Changing a minibinder against a HIT family protein

The target is a HIT family protein with this sequence: MNCPFCTLPKERIVLSNSFGLVIRDGYPISPGHTLVIPHRHIGSFFELEPDERDSLFLLLEESKRGLDKEFQPDGYNIGINDGPSAGQTVPHLHIHLIPRYKYDQEDPRDGVRWIIPEKAKYWTS

The starting binder is: QKDEAAHLRRIIRIYARFLKQMAKNGGAGVSSSSYKNFARRLKYLKRLLKRLEREEREEEKAQ

The two are predicted to dock like this:
């Protein structure tokens, strides 16, 4: 009923198109941490209509180009917390686009695995 | 060798500018722990730069 992503102030919106919008994350973990969000209130990436999915990917690409210019990051992590068991706390889909910088993590190897920290490492050195 | 110090200086400028933007906006919508974490990271990056520059000087002496 009261969703923070359904009622975003216009001044927060960096980009928008027919099916989605882009904001900077209010709890950033890196400079430029960005969210790509559908206009429609849906919780899961797998509930997107094809046109919505295509529209969000265009915003993701446009956001990446803007972040390249503004922040010159060394790489990106892109991720979705899809469902409560994956840590979704706002039940409105948001795609994280997280710029990465050399030295922002001691060992950045296989970053996505660290969502379960005790199982992340499969290497010894 | 790529100029690793120049790369690190760029990253330092990025973090410093981002921290200024956060402080200028009054920190609204950004937790104080987030600000402190970025400030701590910036301090670490500056120490790393000093160490890198010292190592480069030592390598030049060894040549």
């Amino acid at each position: 009923m009261n969703c923070p992503f359904c009622t975003l102030p216009k001044e927060r919106i960096v980009l928008s198109n027919s099916f989605g919008l882009v904001i900077r994350d209010g709890y950033p973990i890196s400079p430029g941490h960005t969210l790509v969000i559908p206009h429609r209130h849906i919780g899961s990436f797998f509930e997107l209509e094809p046109d919505e999915r295509d529209s969000l990917f265009l915003l993701l690409e446009e956001s990446k180009r803007g972040l390249d210019k503004e922040f010159q990051p060394d790489g990106y992590n892109i991720g979705i917390n899809d469902g409560p068991s994956a840590g979704q706390t706002v039940p409105h889909l948001h795609i994280h686009l997280i710029p990465r910088y050399k030295y922002d993590q001691e060992d950045p190897r296989d970053g996505v695995r660290w969502i379960i920290p005790e199982k992340a490492k499969y290497w010894t050195s | 060798q790529k100029d690793e110090a120049a790369h690190l200086r760029r990253i330092i400028r990025i973090y410093a500018r981002f921290l200024k933007q956060m402080a200028k906006n009054g920190g609204a919508g950004v937790s104080s722990s987030s600000y402190k974490n970025f400030a701590r990271r910036l301090k670490y990056l500056k120490r790393l730069l000093k160490r890198l520059e010292r190592e480069e000087r030592e390598e030049e002496k060894a040549q």

All structures here are computer models, and all binding effects are predictions from evaluating those models, not measurements.

Q: Round 1 makes Y35F in the binder's second helix. What does removing the hydroxyl do?

A: The design ranks about level with the starting binder, which remains the template, the best design so far. Neither ring makes lasting contact with the target.

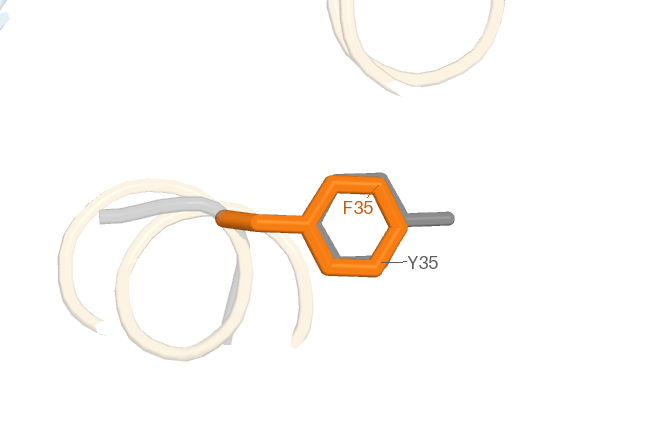
Y35F, with the old side chain gray and the new one orange; target residues, blue in close-ups, are too distant to appear. The close-ups each come from a single predicted structure, whose polar contacts are dashed; the discussion ignores those that don't recur across predictions.

Q: Round 2 tries F18Y+F38Y, adding a hydroxyl on each helix. How does it fare?

A: It ranks far worse and is dropped. Binder residue 18 still touches the target's P28, P31 and F71. Residue 38 still lies along target P28 to P31, and adds hydrogen bonds to the backbone of P28 and S30. Burying hydroxyls on this largely nonpolar patch may cost more than those bonds repay, though neither change is tested alone.

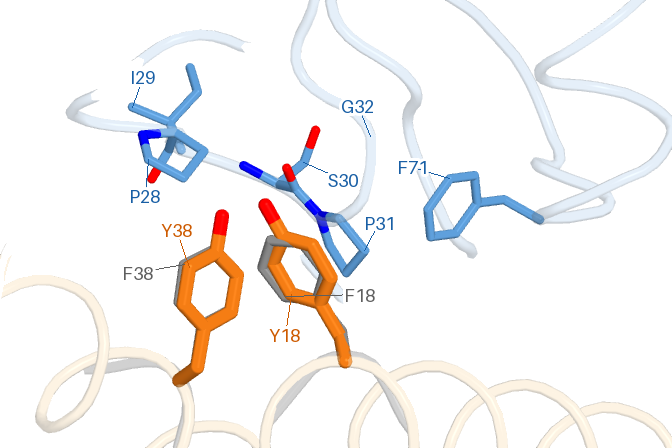
F18Y+F38Y beside target P28, I29, S30, P31 and F71.

Q: What about E4K+F38Y in round 3?

A: This pair underperforms in silico by a wide margin, with no reliable placement on the target. In the template, binder E4 forms a salt bridge with target K102 and a hydrogen bond with Y103, so lysine could bring repulsion. But F38Y is common to both large losses, and either change could be responsible.

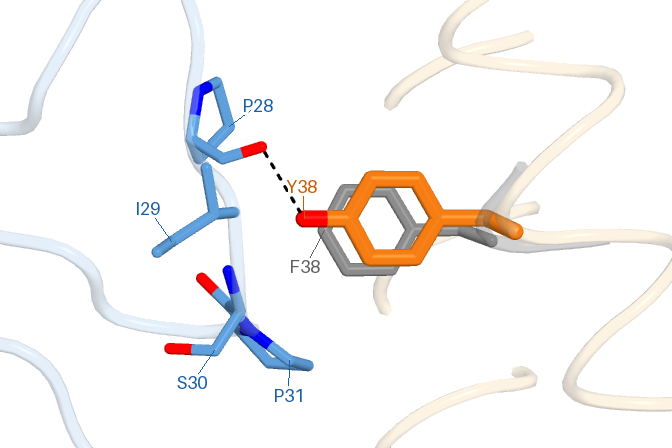
F38Y with target P28, I29, S30 and P31.

Q: Round 4 puts small polar residues in the first helix with L8S+I11T. What follows?

A: The ranking hardly moves, and the template stays. Binder S8 touches target Y103 as leucine did. I11 rested against target Y101 and K102, while T11 meets Y101 and D104 and hydrogen-bonds to the K102 backbone. That bond may offset lost nonpolar contact and the loss of binder H7's bond to target D74.

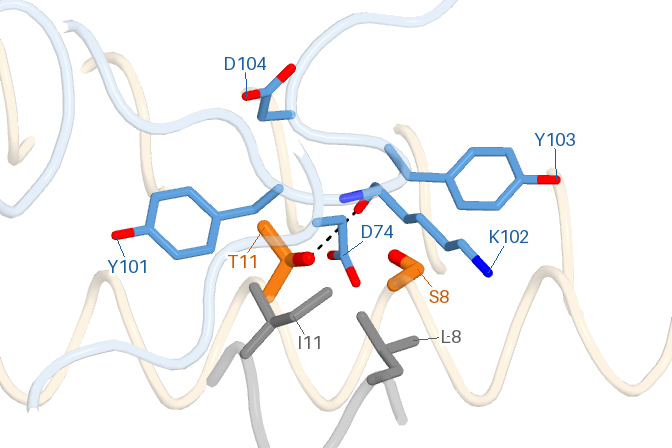
L8S+I11T near target Y101, K102, Y103 and D104.

Q: How does F18L+L45I do in round 5?

A: It ranks far worse, and the model cannot place it with confidence. Binder F18 spanned the target's P28, P31 and F71, whereas L45 only grazed Y103. Losing an aromatic ring that suits prolines and phenylalanine is the likelier cause, although branched isoleucine could also strain the second helix.

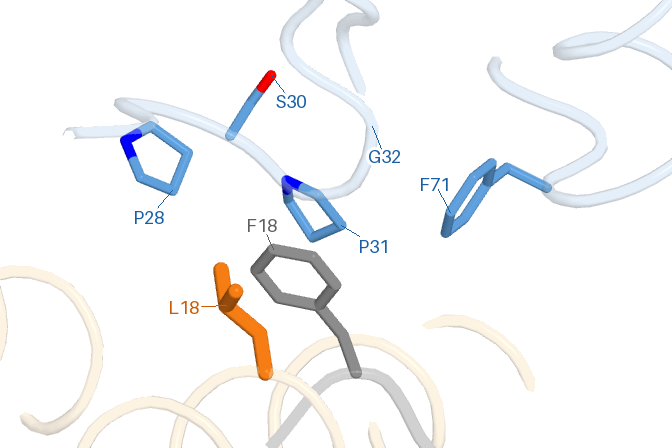
F18L facing target P28, P31 and F71.

Q: Round 6 combines A28Y, in the binder's loop, with F38L. What is the result?

A: The pair outperforms the template in silico and replaces it. Binder Y28, like the alanine, has no stable target contact. L38 touches only target S30, where phenylalanine covered P28 to P31, and binder S34 now reaches target Y27 and P28. A smaller residue 38 may let this end of the helix settle closer, but the credit belongs to the pair.

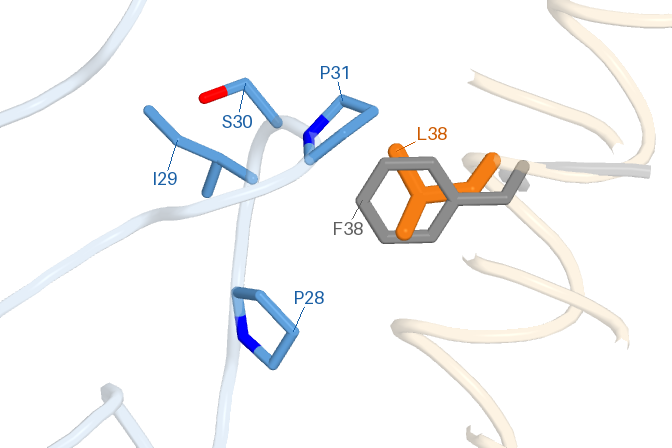
F38L alongside target P28, I29, S30 and P31.

Q: Round 7 applies H7E+Y35F to this template. Where does it rank?

A: It comes out about even and is not kept. Binder H7 hydrogen-bonded to target D74. Glutamate keeps the contact with target K102 but puts a negative charge near D74. New contacts, from binder I11 to target Y103 and binder L38 to target P28, may compensate. Residue 35 stays clear of the target.

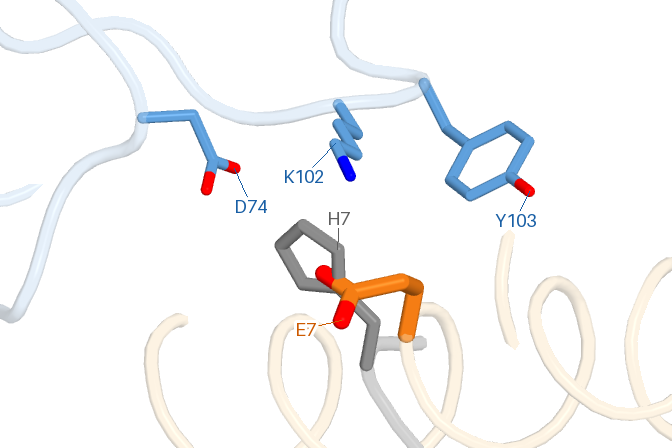
H7E among target D74, K102 and Y103.

Q: What happens when round 8 gives the binder's loop a side chain with G29N?

A: The design ranks better and becomes the template, carrying A28Y+F38L+G29N. Glycine only brushed target G26, but asparagine lies against target Y27. Binder Y28 now meets target G26 and P28, and binder S32 meets Y27, although S34 loses its contact with P28. Replacing flexible glycine plausibly steadies the loop against the target.

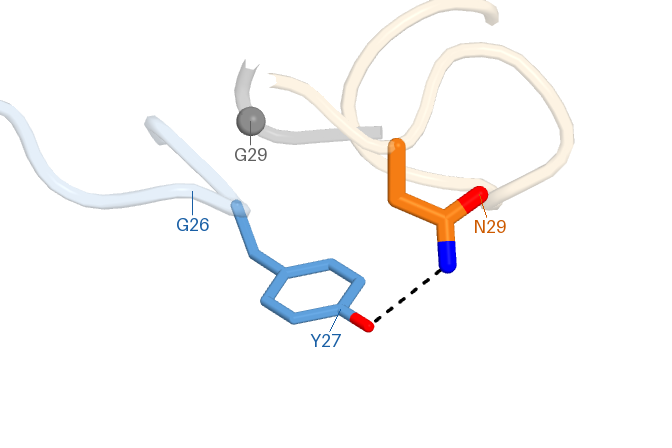
G29N by target G26 and Y27, with the old binder overlaid on the new pose.

Q: Round 9 swaps one positive residue for another with R41K. How do they compare?

A: Lysine ranks worse, so arginine stays. Both touch target D104, but the hydrogen bond moves from the backbone of target Y103 to that of D104. Arginine's longer reach and flat, charged tip may suit this spot better.

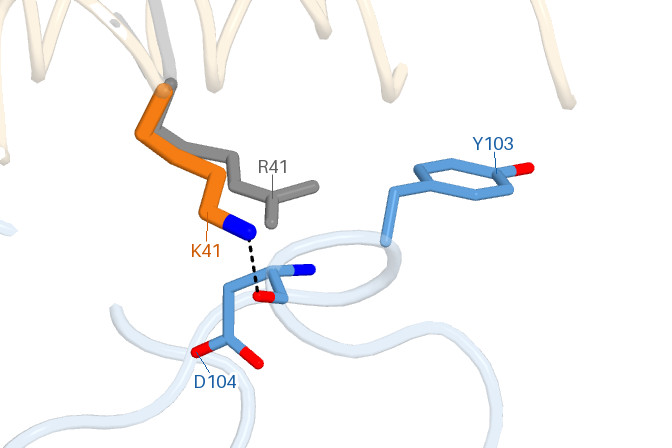
R41K next to target Y103 and D104.

Q: Round 10 returns to Y35F, on the current template. What does it do here?

A: It underperforms in silico and is discarded, despite being neutral in round 1. Residue 35 still makes no lasting target contact, but the binder's loop rearranges: Y28 leaves target G26 and P28, while binder V30 and S31 engage that stretch. The effect seems indirect and dependent on the surrounding sequence.

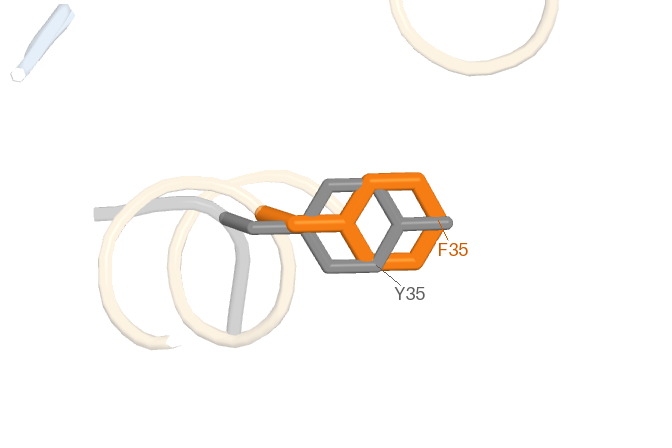
Y35F, with no target residue near enough to be drawn.

Q: And H7E+L45F in round 11?

A: This ranks worse than the template. Binder E7 again sits near the like-charged target D74, which now forms a salt bridge with binder R10. F45 extends leucine's contact with target Y103 to D104, while binder E4 loses its hydrogen bond to Y103 and binder N29 leaves target Y27. Since H7E was tolerated in round 7, the bulky ring is a suspect, though an unproven one.

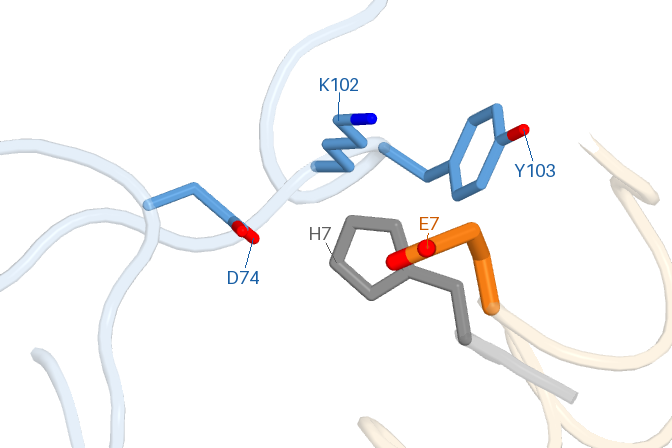
H7E with target D74, K102 and Y103.

Q: Round 12 enlarges a first-helix residue with I14W. What is the effect?

A: The design ranks far worse. Binder I14 nestled among target P31, F71 and Y101. Of these, tryptophan keeps only F71, adding a hydrogen bond to its backbone. Binder R17 loses its bond to the target's E70 backbone, and binder Y28 loses its contacts. The site appears too tight for so large a ring.

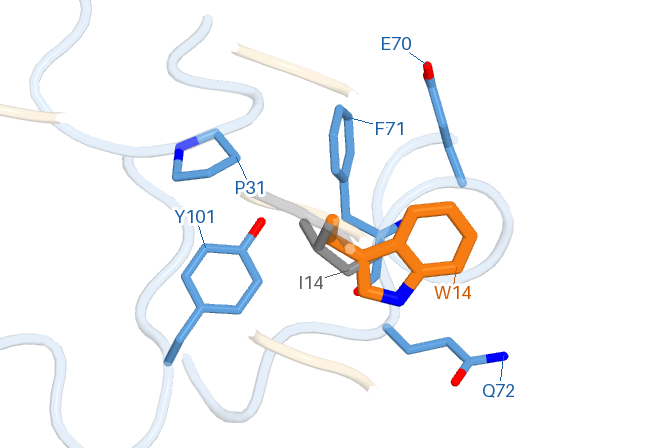
I14W amid target P31, F71 and Y101.

Q: What comes of I14Y+R41L in round 13?

A: It underperforms heavily in silico, and no trustworthy pose emerges. Another large ring at binder position 14 fits the crowding explanation. However, leucine at 41 also lacks arginine's means of hydrogen-bonding to the target's Y103 backbone, so the causes cannot be separated.

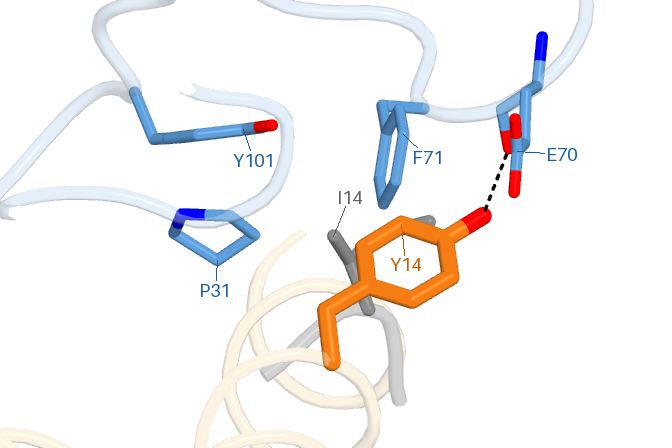
I14Y near target P31, E70, F71 and Y101.

Q: Round 14 tries L48M in the second helix. How does methionine compare?

A: It ranks worse, and leucine is retained. Both touch target Y103, so the local contacts do not explain the result. Farther away, binder Y28 and N29 lose their hold on the target's G26 to P28 stretch, which may matter more.

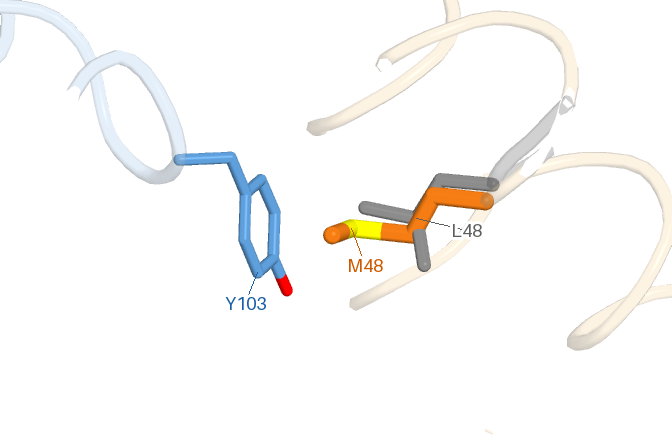
L48M against target Y103.

Q: Round 15 replaces another glycine in the binder's loop with G27S. What does that bring?

A: The rank is essentially unchanged, and the template stands. Glycine skimmed target R12 and G26, and serine makes firmer contact with R12. Yet binder N29 loses target Y27 and binder R17 loses its bond to target E70, so gains and losses may cancel.

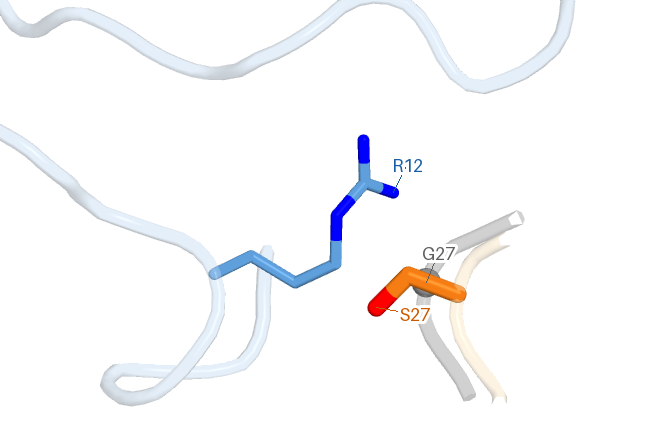
G27S beside target R12.

Q: How does the first helix take Y15D in round 16?

A: The design underperforms the template in silico. Binder Y15 lay against target P31 and Y101, whereas aspartate scarcely reaches P31. The neighboring binder I14 loses both residues too. A short, charged side chain seems a poor partner for these rings.

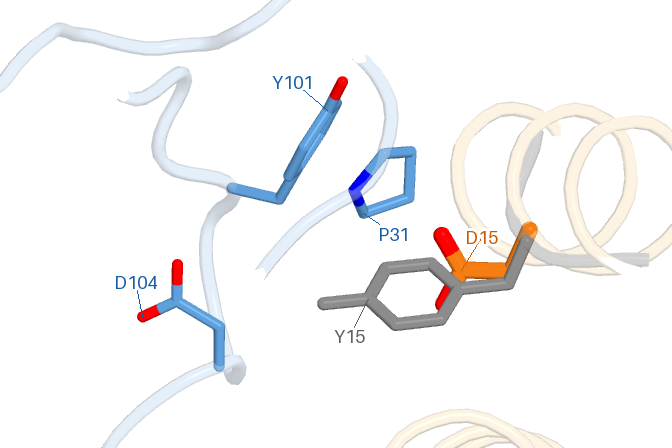
Y15D with target P31, Y101 and D104.

Q: Round 17 changes both helices with R10Y+L48I. Where does that land?

A: It ranks worse and is set aside. Binder Y10 keeps arginine's contact and hydrogen bond with target Q72 and adds a bond to the F71 backbone. I48 still touches target Y103. As with L48M, binder Y28 and N29 lose their contacts, which hints at position 48 without clearing R10Y.

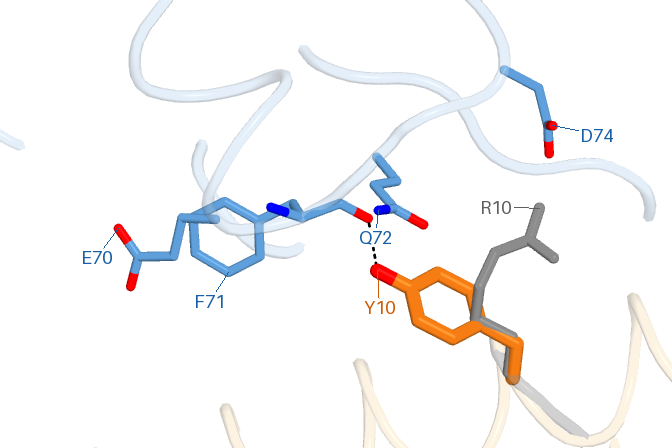
R10Y near target E70, F71, Q72 and D74.

Q: What does Q1L+H7E do in round 18?

A: It ranks about the same, so the template is kept. Binder residue 1 has no persistent target contact in either form. E7 gives up histidine's bond to target D74, and binder E4 leaves target Y103. A new salt bridge from binder R10 to D74 may soften the repulsion from E7.

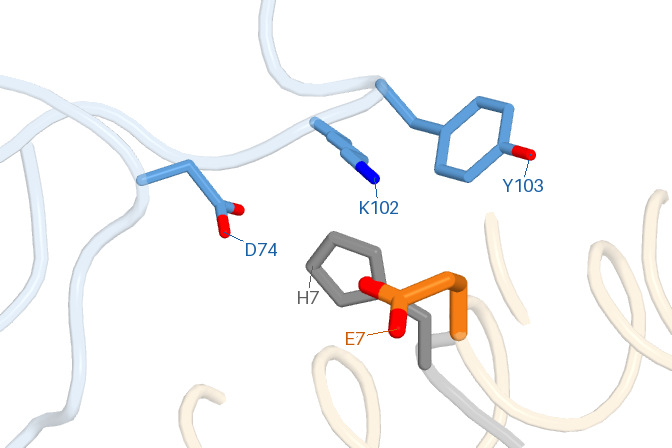
H7E close to target D74, K102 and Y103.

Q: Round 19 joins G27S+R41K. How do they behave together?

A: They roughly tie with the template and are not adopted. Binder S27 again meets target R12, and K41 again bonds to the target's D104 backbone instead of Y103's. R41K alone ranked worse, so serine seems to offset it, perhaps helped by binder L38 reaching target P28.

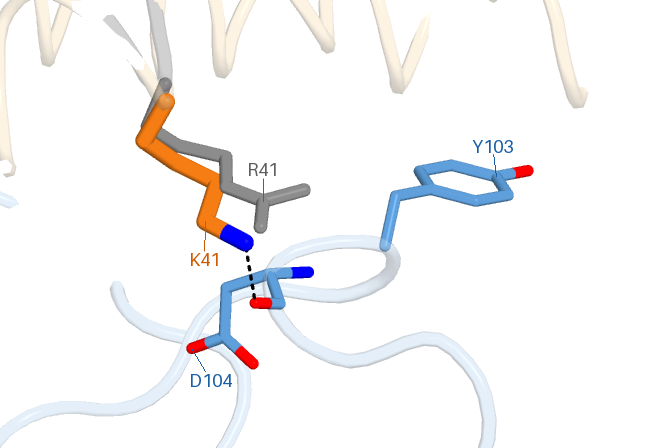
R41K by target Y103 and D104.

The best design overall is the round 8 template, with A28Y+G29N+F38L. It ranks far better than the starting binder, and its predicted interface is confident.

Its sequence is: QKDEAAHLRRIIRIYARFLKQMAKNGGYNVSSSSYKNLARRLKYLKRLLKRLEREEREEEKAQ

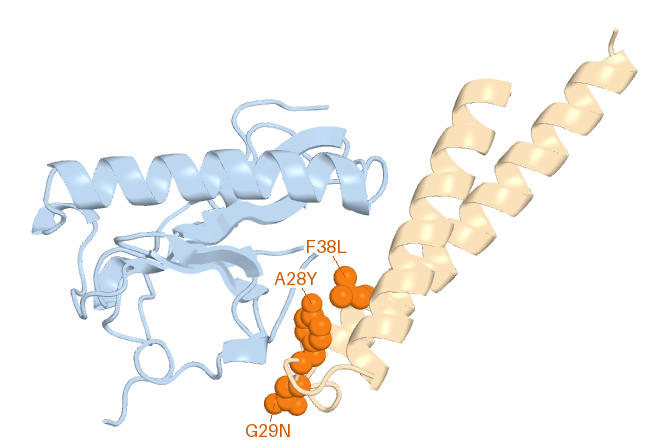
The final complex, with the target pale blue, the binder pale orange and the changed side chains as orange spheres.

The predictions favor nonpolar cover for the target's P28, P31, F71 and Y101. On the binder, that means compact isoleucine at 14, a ring at 15 and probably phenylalanine at 18. Large rings at 14 and aspartate at 15 are best avoided. Leucine at 38 belongs to the improved designs, while tyrosine there appears only in large losses.

At the target's G26 to P28 stretch, the predictions favor a closely fitted binder loop, with asparagine at 29 against target Y27 and tyrosine at 28 against G26 and P28. Keeping binder Y35 seems to support this arrangement.

Around the target's Y103 and D104, the models prefer leucine at binder position 48 and, depending on context, arginine at 41, with E4 and L45 also meeting Y103. Binder H7, R10 and R17 supply hydrogen bonds to target D74, Q72 and the E70 backbone. Positions 7, 8 and 11 tolerate some substitutions, but extra hydrogen bonds alone are no guarantee of stronger predicted binding, especially where they disturb the nonpolar fit or the loop.